Client: My target is a DUF3868 domain-containing protein from Bacteroidaceae: MNTIKSFFISILLCMSIPSKGQTQDLEITFAYNRQDNALILKLFNNTDKEIIVLNQSLLNESSGSCIILTEKHDNGQSDLIISLYDYEDGQWIRSKTINPNERLELFYSFEAIPANNVTRARLFLSTYFRDRKTGKLVSKRYKNDLPIKQIK

The starting design is an 82-residue minibinder: MESYDLKYSKIVEIPLDSNLEIKEAVKKLRNRLQGIIFKVWKKIPGLAISIELLGVDEKNRKATYRIQSDNKEAHDEFLRRL

How does it sit?

Consultant: Every structure and binding outcome here comes from computation, not measurement. The binder's second strand pairs with the target's strand at Asp79 and Ile81 through backbone hydrogen bonds. Its first helix lies across target His73, Leu80 and Phe110, and several binder side chains gather around target Tyr87.

Client: Should mutating the binder's glutamine 34 to arginine be avoided?

Consultant: Yes, predicted binding drops sharply. Gln34, on the first helix, rests against target Phe110. A longer, charged side chain may suit that hydrophobic neighbor poorly, but the variant has no reliable pose to confirm this.

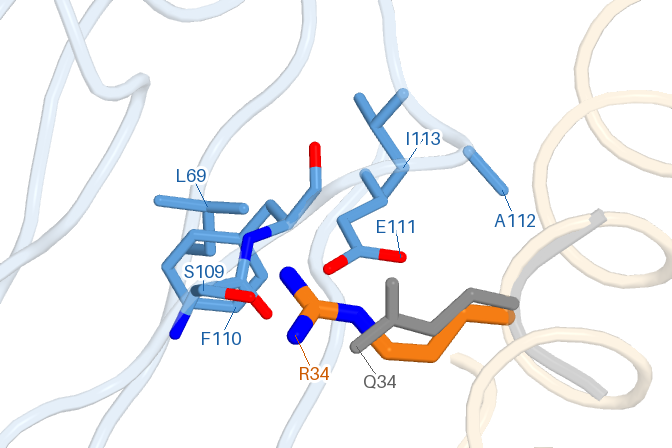
Glutamine 34 to arginine, overlaid on the earlier pose near target Phe110 and Ile113, with the old side chain gray, the new orange and target residues blue. Here and below, any dashes link polar atoms that lie close in one sampled model; some don't hold up in repeat predictions, and the text doesn't count them.

Client: Does glutamine 68 to tyrosine improve binding?

Consultant: No, it makes predicted binding far worse. Gln68, on the binder's third strand, has no lasting target contact, and the variant cannot be placed confidently, so contacts don't explain the loss.

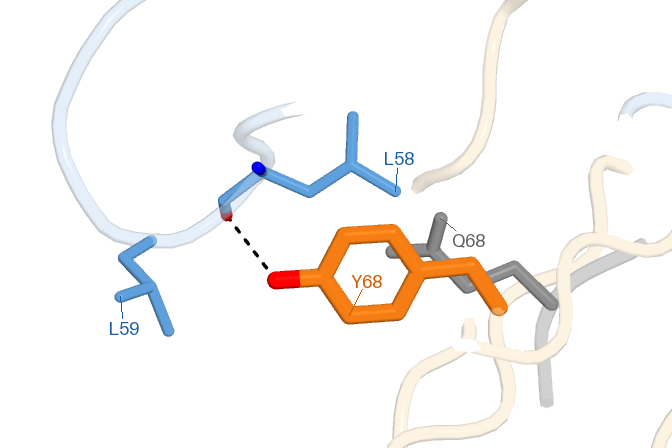
Glutamine 68 to tyrosine, with target Leu58 and Leu59.

Client: Which way would phenylalanine 38 to leucine, isoleucine 49 to methionine and leucine 54 to valine move binding?

Consultant: Steeply downward, in the prediction. Originally, Phe38 meets target His73 and Pro114, Ile49 pairs with the target strand, and Leu54 grazes target Trp92. The variant's pose is uncertain, and no single mutation can be blamed.

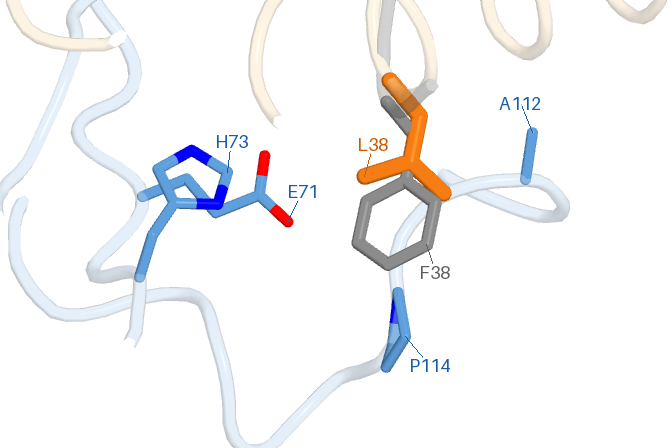
Phenylalanine 38 to leucine, with target His73 and Pro114.

Client: I'm considering ordering tryptophan 41 to glycine. Better or worse?

Consultant: Far better, as modelled, so it becomes the running best. Tryptophan presses against target Glu71, His73 and Ser78, whereas glycine only brushes that area. Binder Arg30 and Gln34 each lose a contact, yet removing bulk plausibly lets the helix settle more comfortably.

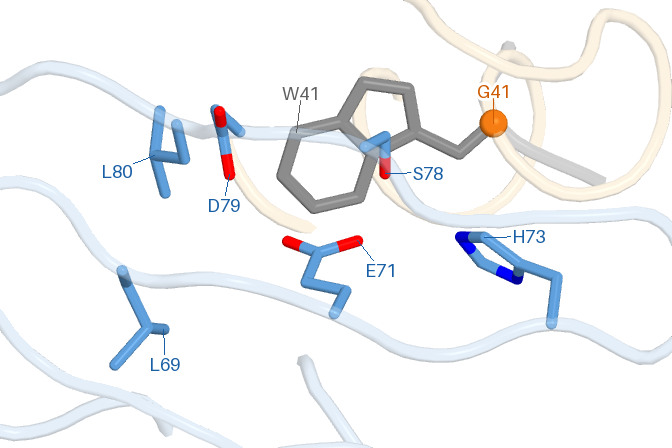
Tryptophan 41 to glycine, with target Glu71, His73 and Ser78.

Client: Should I avoid phenylalanine 38 to tryptophan with lysine 42 to arginine?

Consultant: Not necessarily; the pair is predicted to be neutral and isn't kept. Tryptophan holds the same target patch and adds Glu71, while arginine, like lysine, lies against target His73. Both preserve the original chemistry.

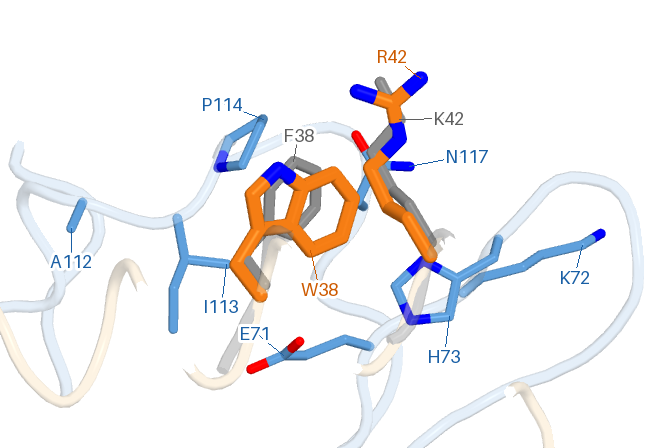
Phenylalanine 38 to tryptophan and lysine 42 to arginine, with target Glu71, His73 and Pro114.

Client: Do isoleucine 22 to leucine, phenylalanine 38 to tyrosine and isoleucine 49 to leucine help?

Consultant: No, computed binding worsens. Leu22 still meets target Tyr87, and Leu49 keeps the strand pairing. Tyr38 loses the contact with target Asn117, but that doesn't establish the cause.

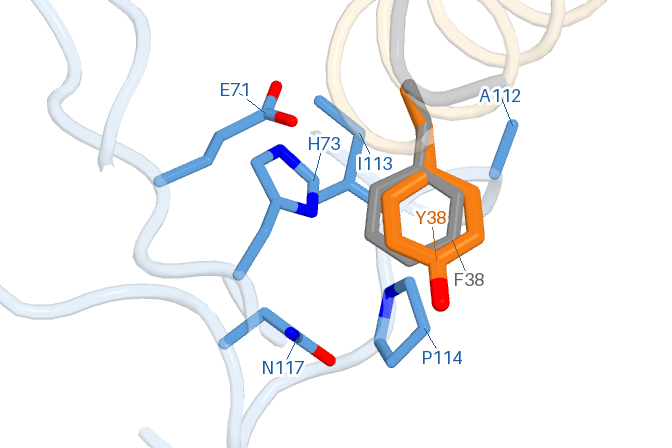
Phenylalanine 38 to tyrosine, with target His73, Pro114 and Asn117.

Client: Where would isoleucine 49 to valine and isoleucine 51 to leucine take binding?

Consultant: Upward, by prediction, and both carry forward. Their backbone bonds to the target strand persist. Leu51 keeps target Leu80 but loses Ile82, while binder Phe38 gains target Glu71. These hydrophobic shapes may fit better, though their contributions can't be separated.

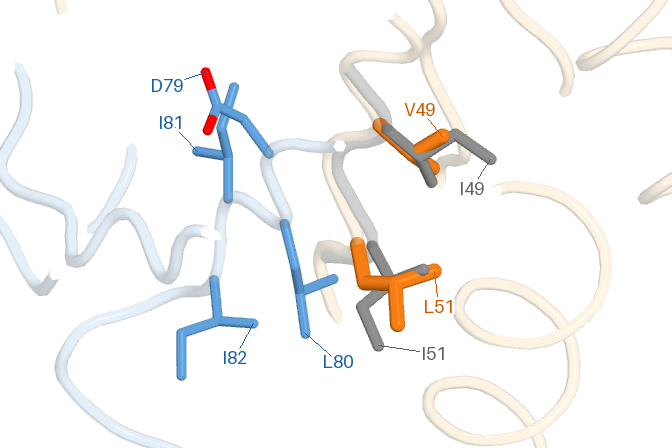
Isoleucine 49 to valine and isoleucine 51 to leucine, with target Asp79 through Ile82.

Client: Is a variant with leucine 6 to arginine, valine 26 to methionine and glycine 55 to leucine better or worse than the running best?

Consultant: Far worse, as predicted. Binder positions 6 and 55 touch the target only lightly before and after. Met26 gives up valine's packing against target Tyr87, and binder Glu52 loses target Gln56; either loss could contribute.

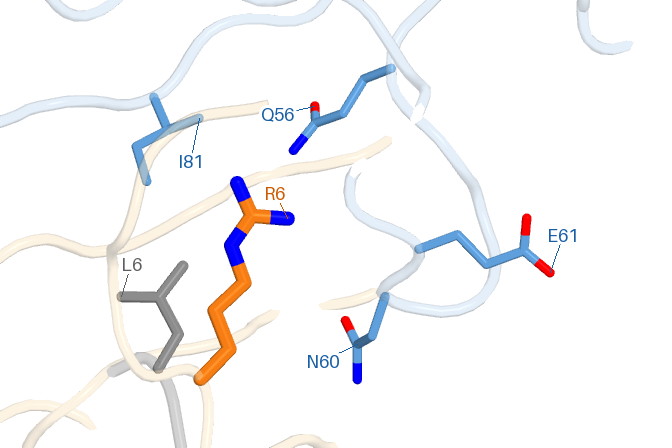
Leucine 6 to arginine, with target Gln56, Glu61 and Ile81.

Client: Should I steer clear of serine 3 to aspartate, leucine 47 to valine and valine 49 to isoleucine?

Consultant: Not necessarily; expected binding is similar, so the running best stands. Asp3 just reaches target Arg122, and both strand positions keep their backbone bonds, which need no particular side chain.

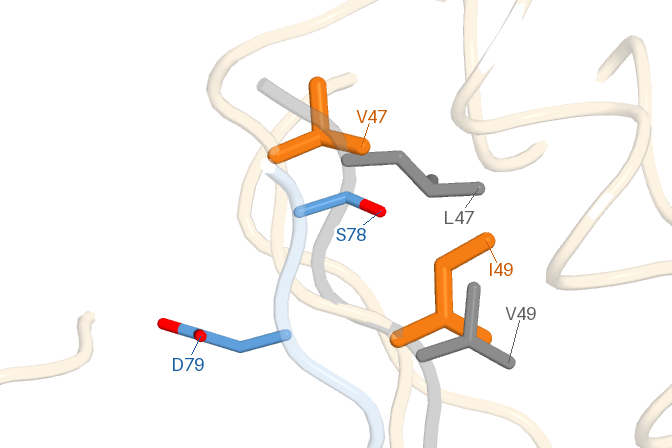
Leucine 47 to valine and valine 49 to isoleucine, with target Ser78 and Asp79.

Client: Does combining serine 3 to aspartate, isoleucine 37 to alanine and leucine 47 to valine improve binding?

Consultant: Yes, predicted binding improves, and all three carry forward. Asp3 makes no steady contact, and Val47 stays paired with target Asp79. Ala37 only skims target Leu80, where isoleucine packed, and binder Gly41 gains a backbone hydrogen bond to target His73. Less bulk may let the helix approach, though alanine is never tested alone.

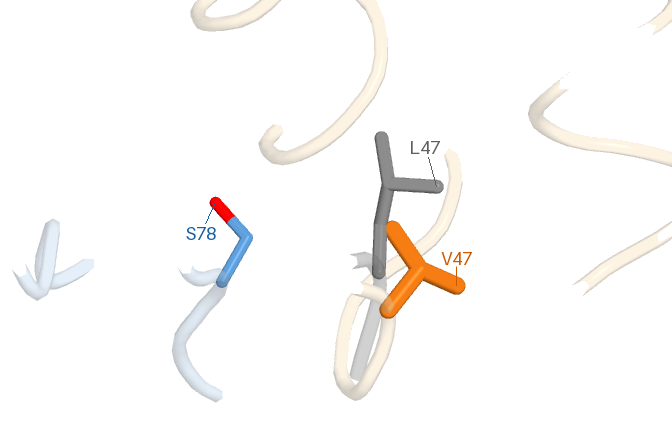
Leucine 47 to valine, with target Ser78.

Client: In what direction would glutamine 34 to tyrosine with phenylalanine 38 to serine move binding?

Consultant: Predicted binding stays put, and neither is kept. Tyr34 extends from target Leu80 to Ile82, Phe110 and Ile113, while Ser38 trades broad packing for a hydrogen bond to target Glu71. Gain and loss may cancel.

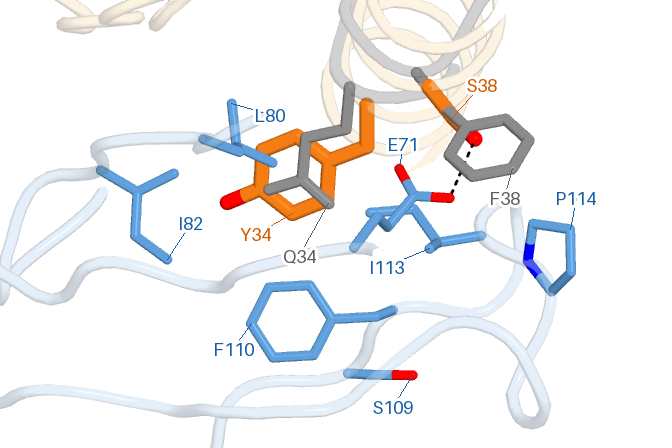
Glutamine 34 to tyrosine and phenylalanine 38 to serine, with target Glu71, Leu80 and Phe110.

Client: If I order asparagine 31 to aspartate with glutamate 52 to leucine, is that better or worse?

Consultant: Neither; modelled binding is about the same, and the running best stays. Asp31 replaces a hydrogen bond to target Glu111 with a nearby like charge, while Leu52 still meets target Gln56. Any repulsion seems small or offset.

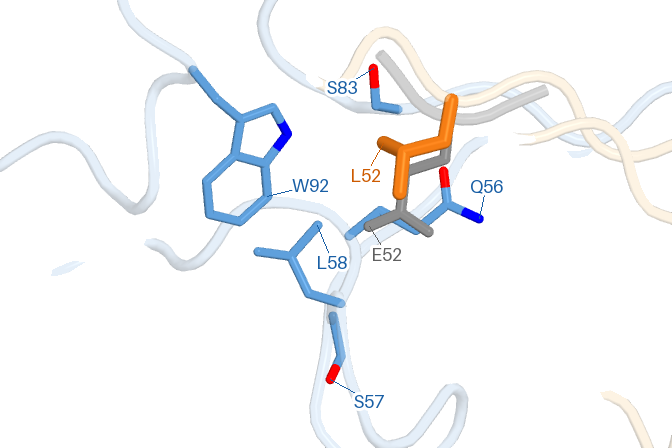
Glutamate 52 to leucine, with target Gln56 and Leu58.

Client: Should methionine 1 to phenylalanine, leucine 6 to tryptophan and glutamine 34 to leucine be avoided?

Consultant: Together, yes; predicted binding drops. Phe1 leaves target Cys66, Ile68 and Ile81 for Phe124, and Trp6 loses target Leu58. Leu34 adds hydrophobic contacts, but polar links to target Glu111 disappear. The losses may outweigh the gains.

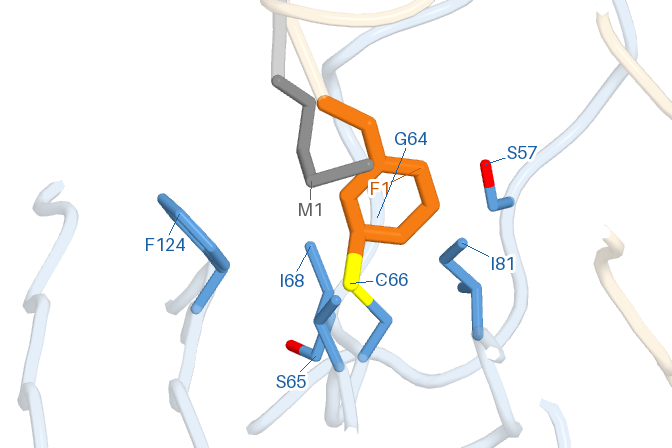
Methionine 1 to phenylalanine, with target Cys66, Ile68 and Phe124.

Client: Does valine 47 to isoleucine improve binding?

Consultant: No, it's computed as roughly neutral, so valine stays. Isoleucine keeps the backbone bond to target Asp79 and adds packing against Ser78, suggesting the extra carbon is tolerated but unnecessary.

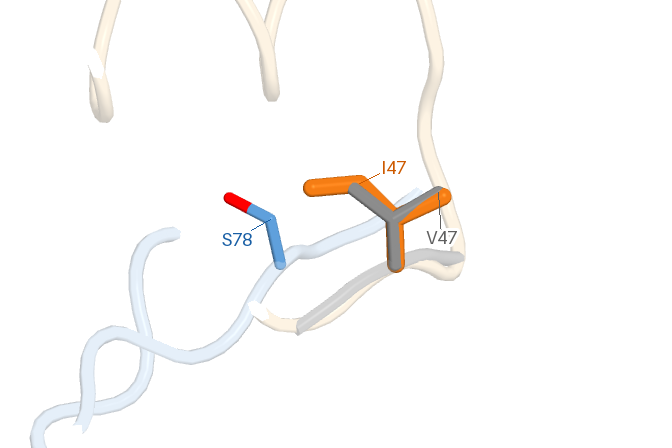
Valine 47 to isoleucine, with target Ser78.

Client: How would arginine 30 to asparagine with phenylalanine 38 to arginine shift binding?

Consultant: Sharply downward, as modelled. Asn30 touches target Tyr85 but forfeits the salt bridge to Asp86. Arg38 forms one with target Glu71, yet loses His73, Ile113 and Asn117. Either mutation could be responsible.

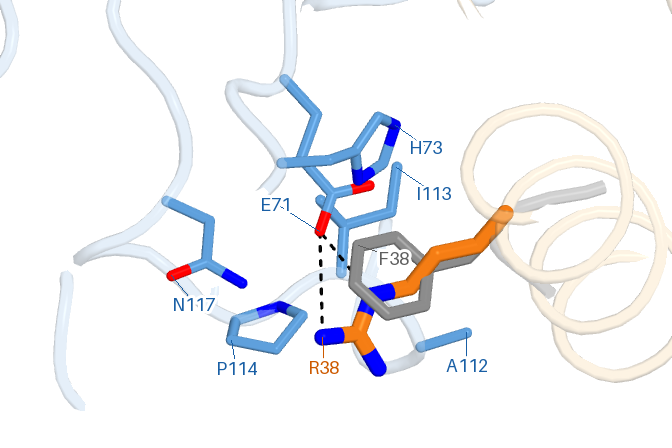
Phenylalanine 38 to arginine, with target Glu71, His73 and Pro114.

Client: Would lysine 42 to glutamine with serine 50 to glutamine bind better or worse?

Consultant: About the same, by prediction, so neither is adopted. Gln42 loses a backbone hydrogen bond to target His73 but still rests against it. Gln50, polar like serine, keeps the hydrogen bond to target Gln56.

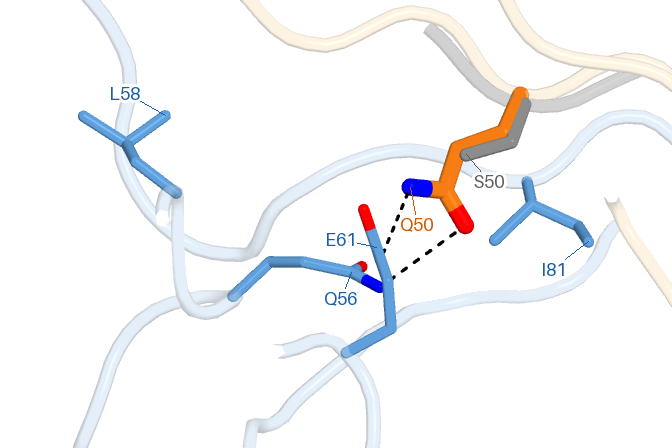
Serine 50 to glutamine, with target Gln56 and Ile81.

Client: Should glycine 41 to methionine be avoided?

Consultant: Yes, expected binding falls. Methionine contacts target His73, Ser78, Asp79 and Leu80, but glycine's backbone bond to His73 is gone. As with tryptophan, bulk here probably crowds the helix despite adding contacts.

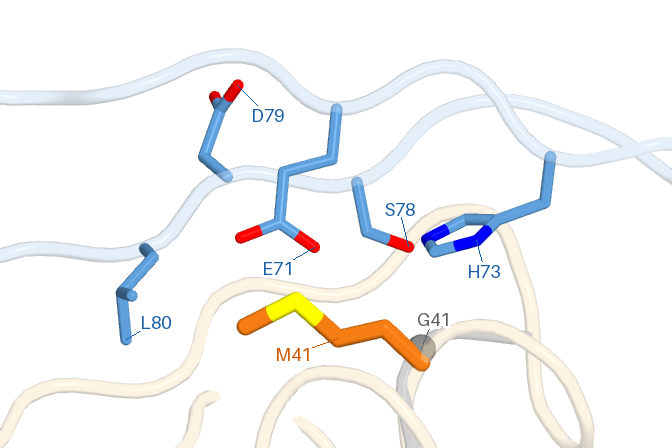
Glycine 41 to methionine, with target His73, Ser78 and Leu80.

Client: Does asparagine 31 to histidine with glycine 55 to valine help?

Consultant: No, the prediction is roughly neutral, and neither is kept. His31 lies against target Ser109 and Glu111 without asparagine's hydrogen bond, and Val55 loses a faint contact with target Trp92. Both interactions appear dispensable.

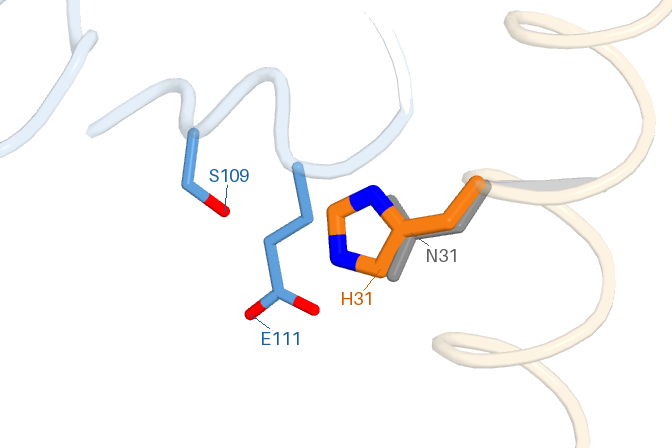
Asparagine 31 to histidine, with target Ser109 and Glu111.

Client: Which design is best overall?

Consultant: The one combining serine 3 to aspartate, isoleucine 37 to alanine, tryptophan 41 to glycine, leucine 47 to valine, isoleucine 49 to valine and isoleucine 51 to leucine. It has a confidently modelled interface and is predicted to bind far better than the start.

Its sequence is: MEDYDLKYSKIVEIPLDSNLEIKEAVKKLRNRLQGIAFKVGKKIPGVAVSLELLGVDEKNRKATYRIQSDNKEAHDEFLRRL

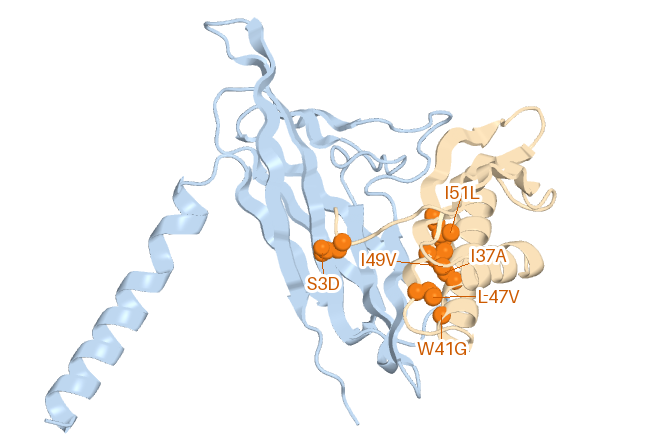
The final complex, with the target pale blue, the binder pale orange and side chains differing from the start as orange spheres.

Client: What does this target want from a binder?

Consultant: The predictions favor a strand paired with target Asp79 and Ile81, with aliphatic side chains at binder positions 47, 49 and 51 and a polar one at 50. On the helix they favor little bulk: clearly glycine at 41, and possibly alanine at 37.

They also favor keeping binder Val26 against target Tyr87, Arg30 opposite target Asp86, and Met1 and Leu6 beside target Ile81, though that evidence comes from combined mutations. Phenylalanine or tryptophan suits binder position 38, and serine is tolerated alongside Tyr34.

In the binder, they disfavor bulk at 41, arginine at 34 and tyrosine at 68. Extra contacts alone do not ensure better predicted binding.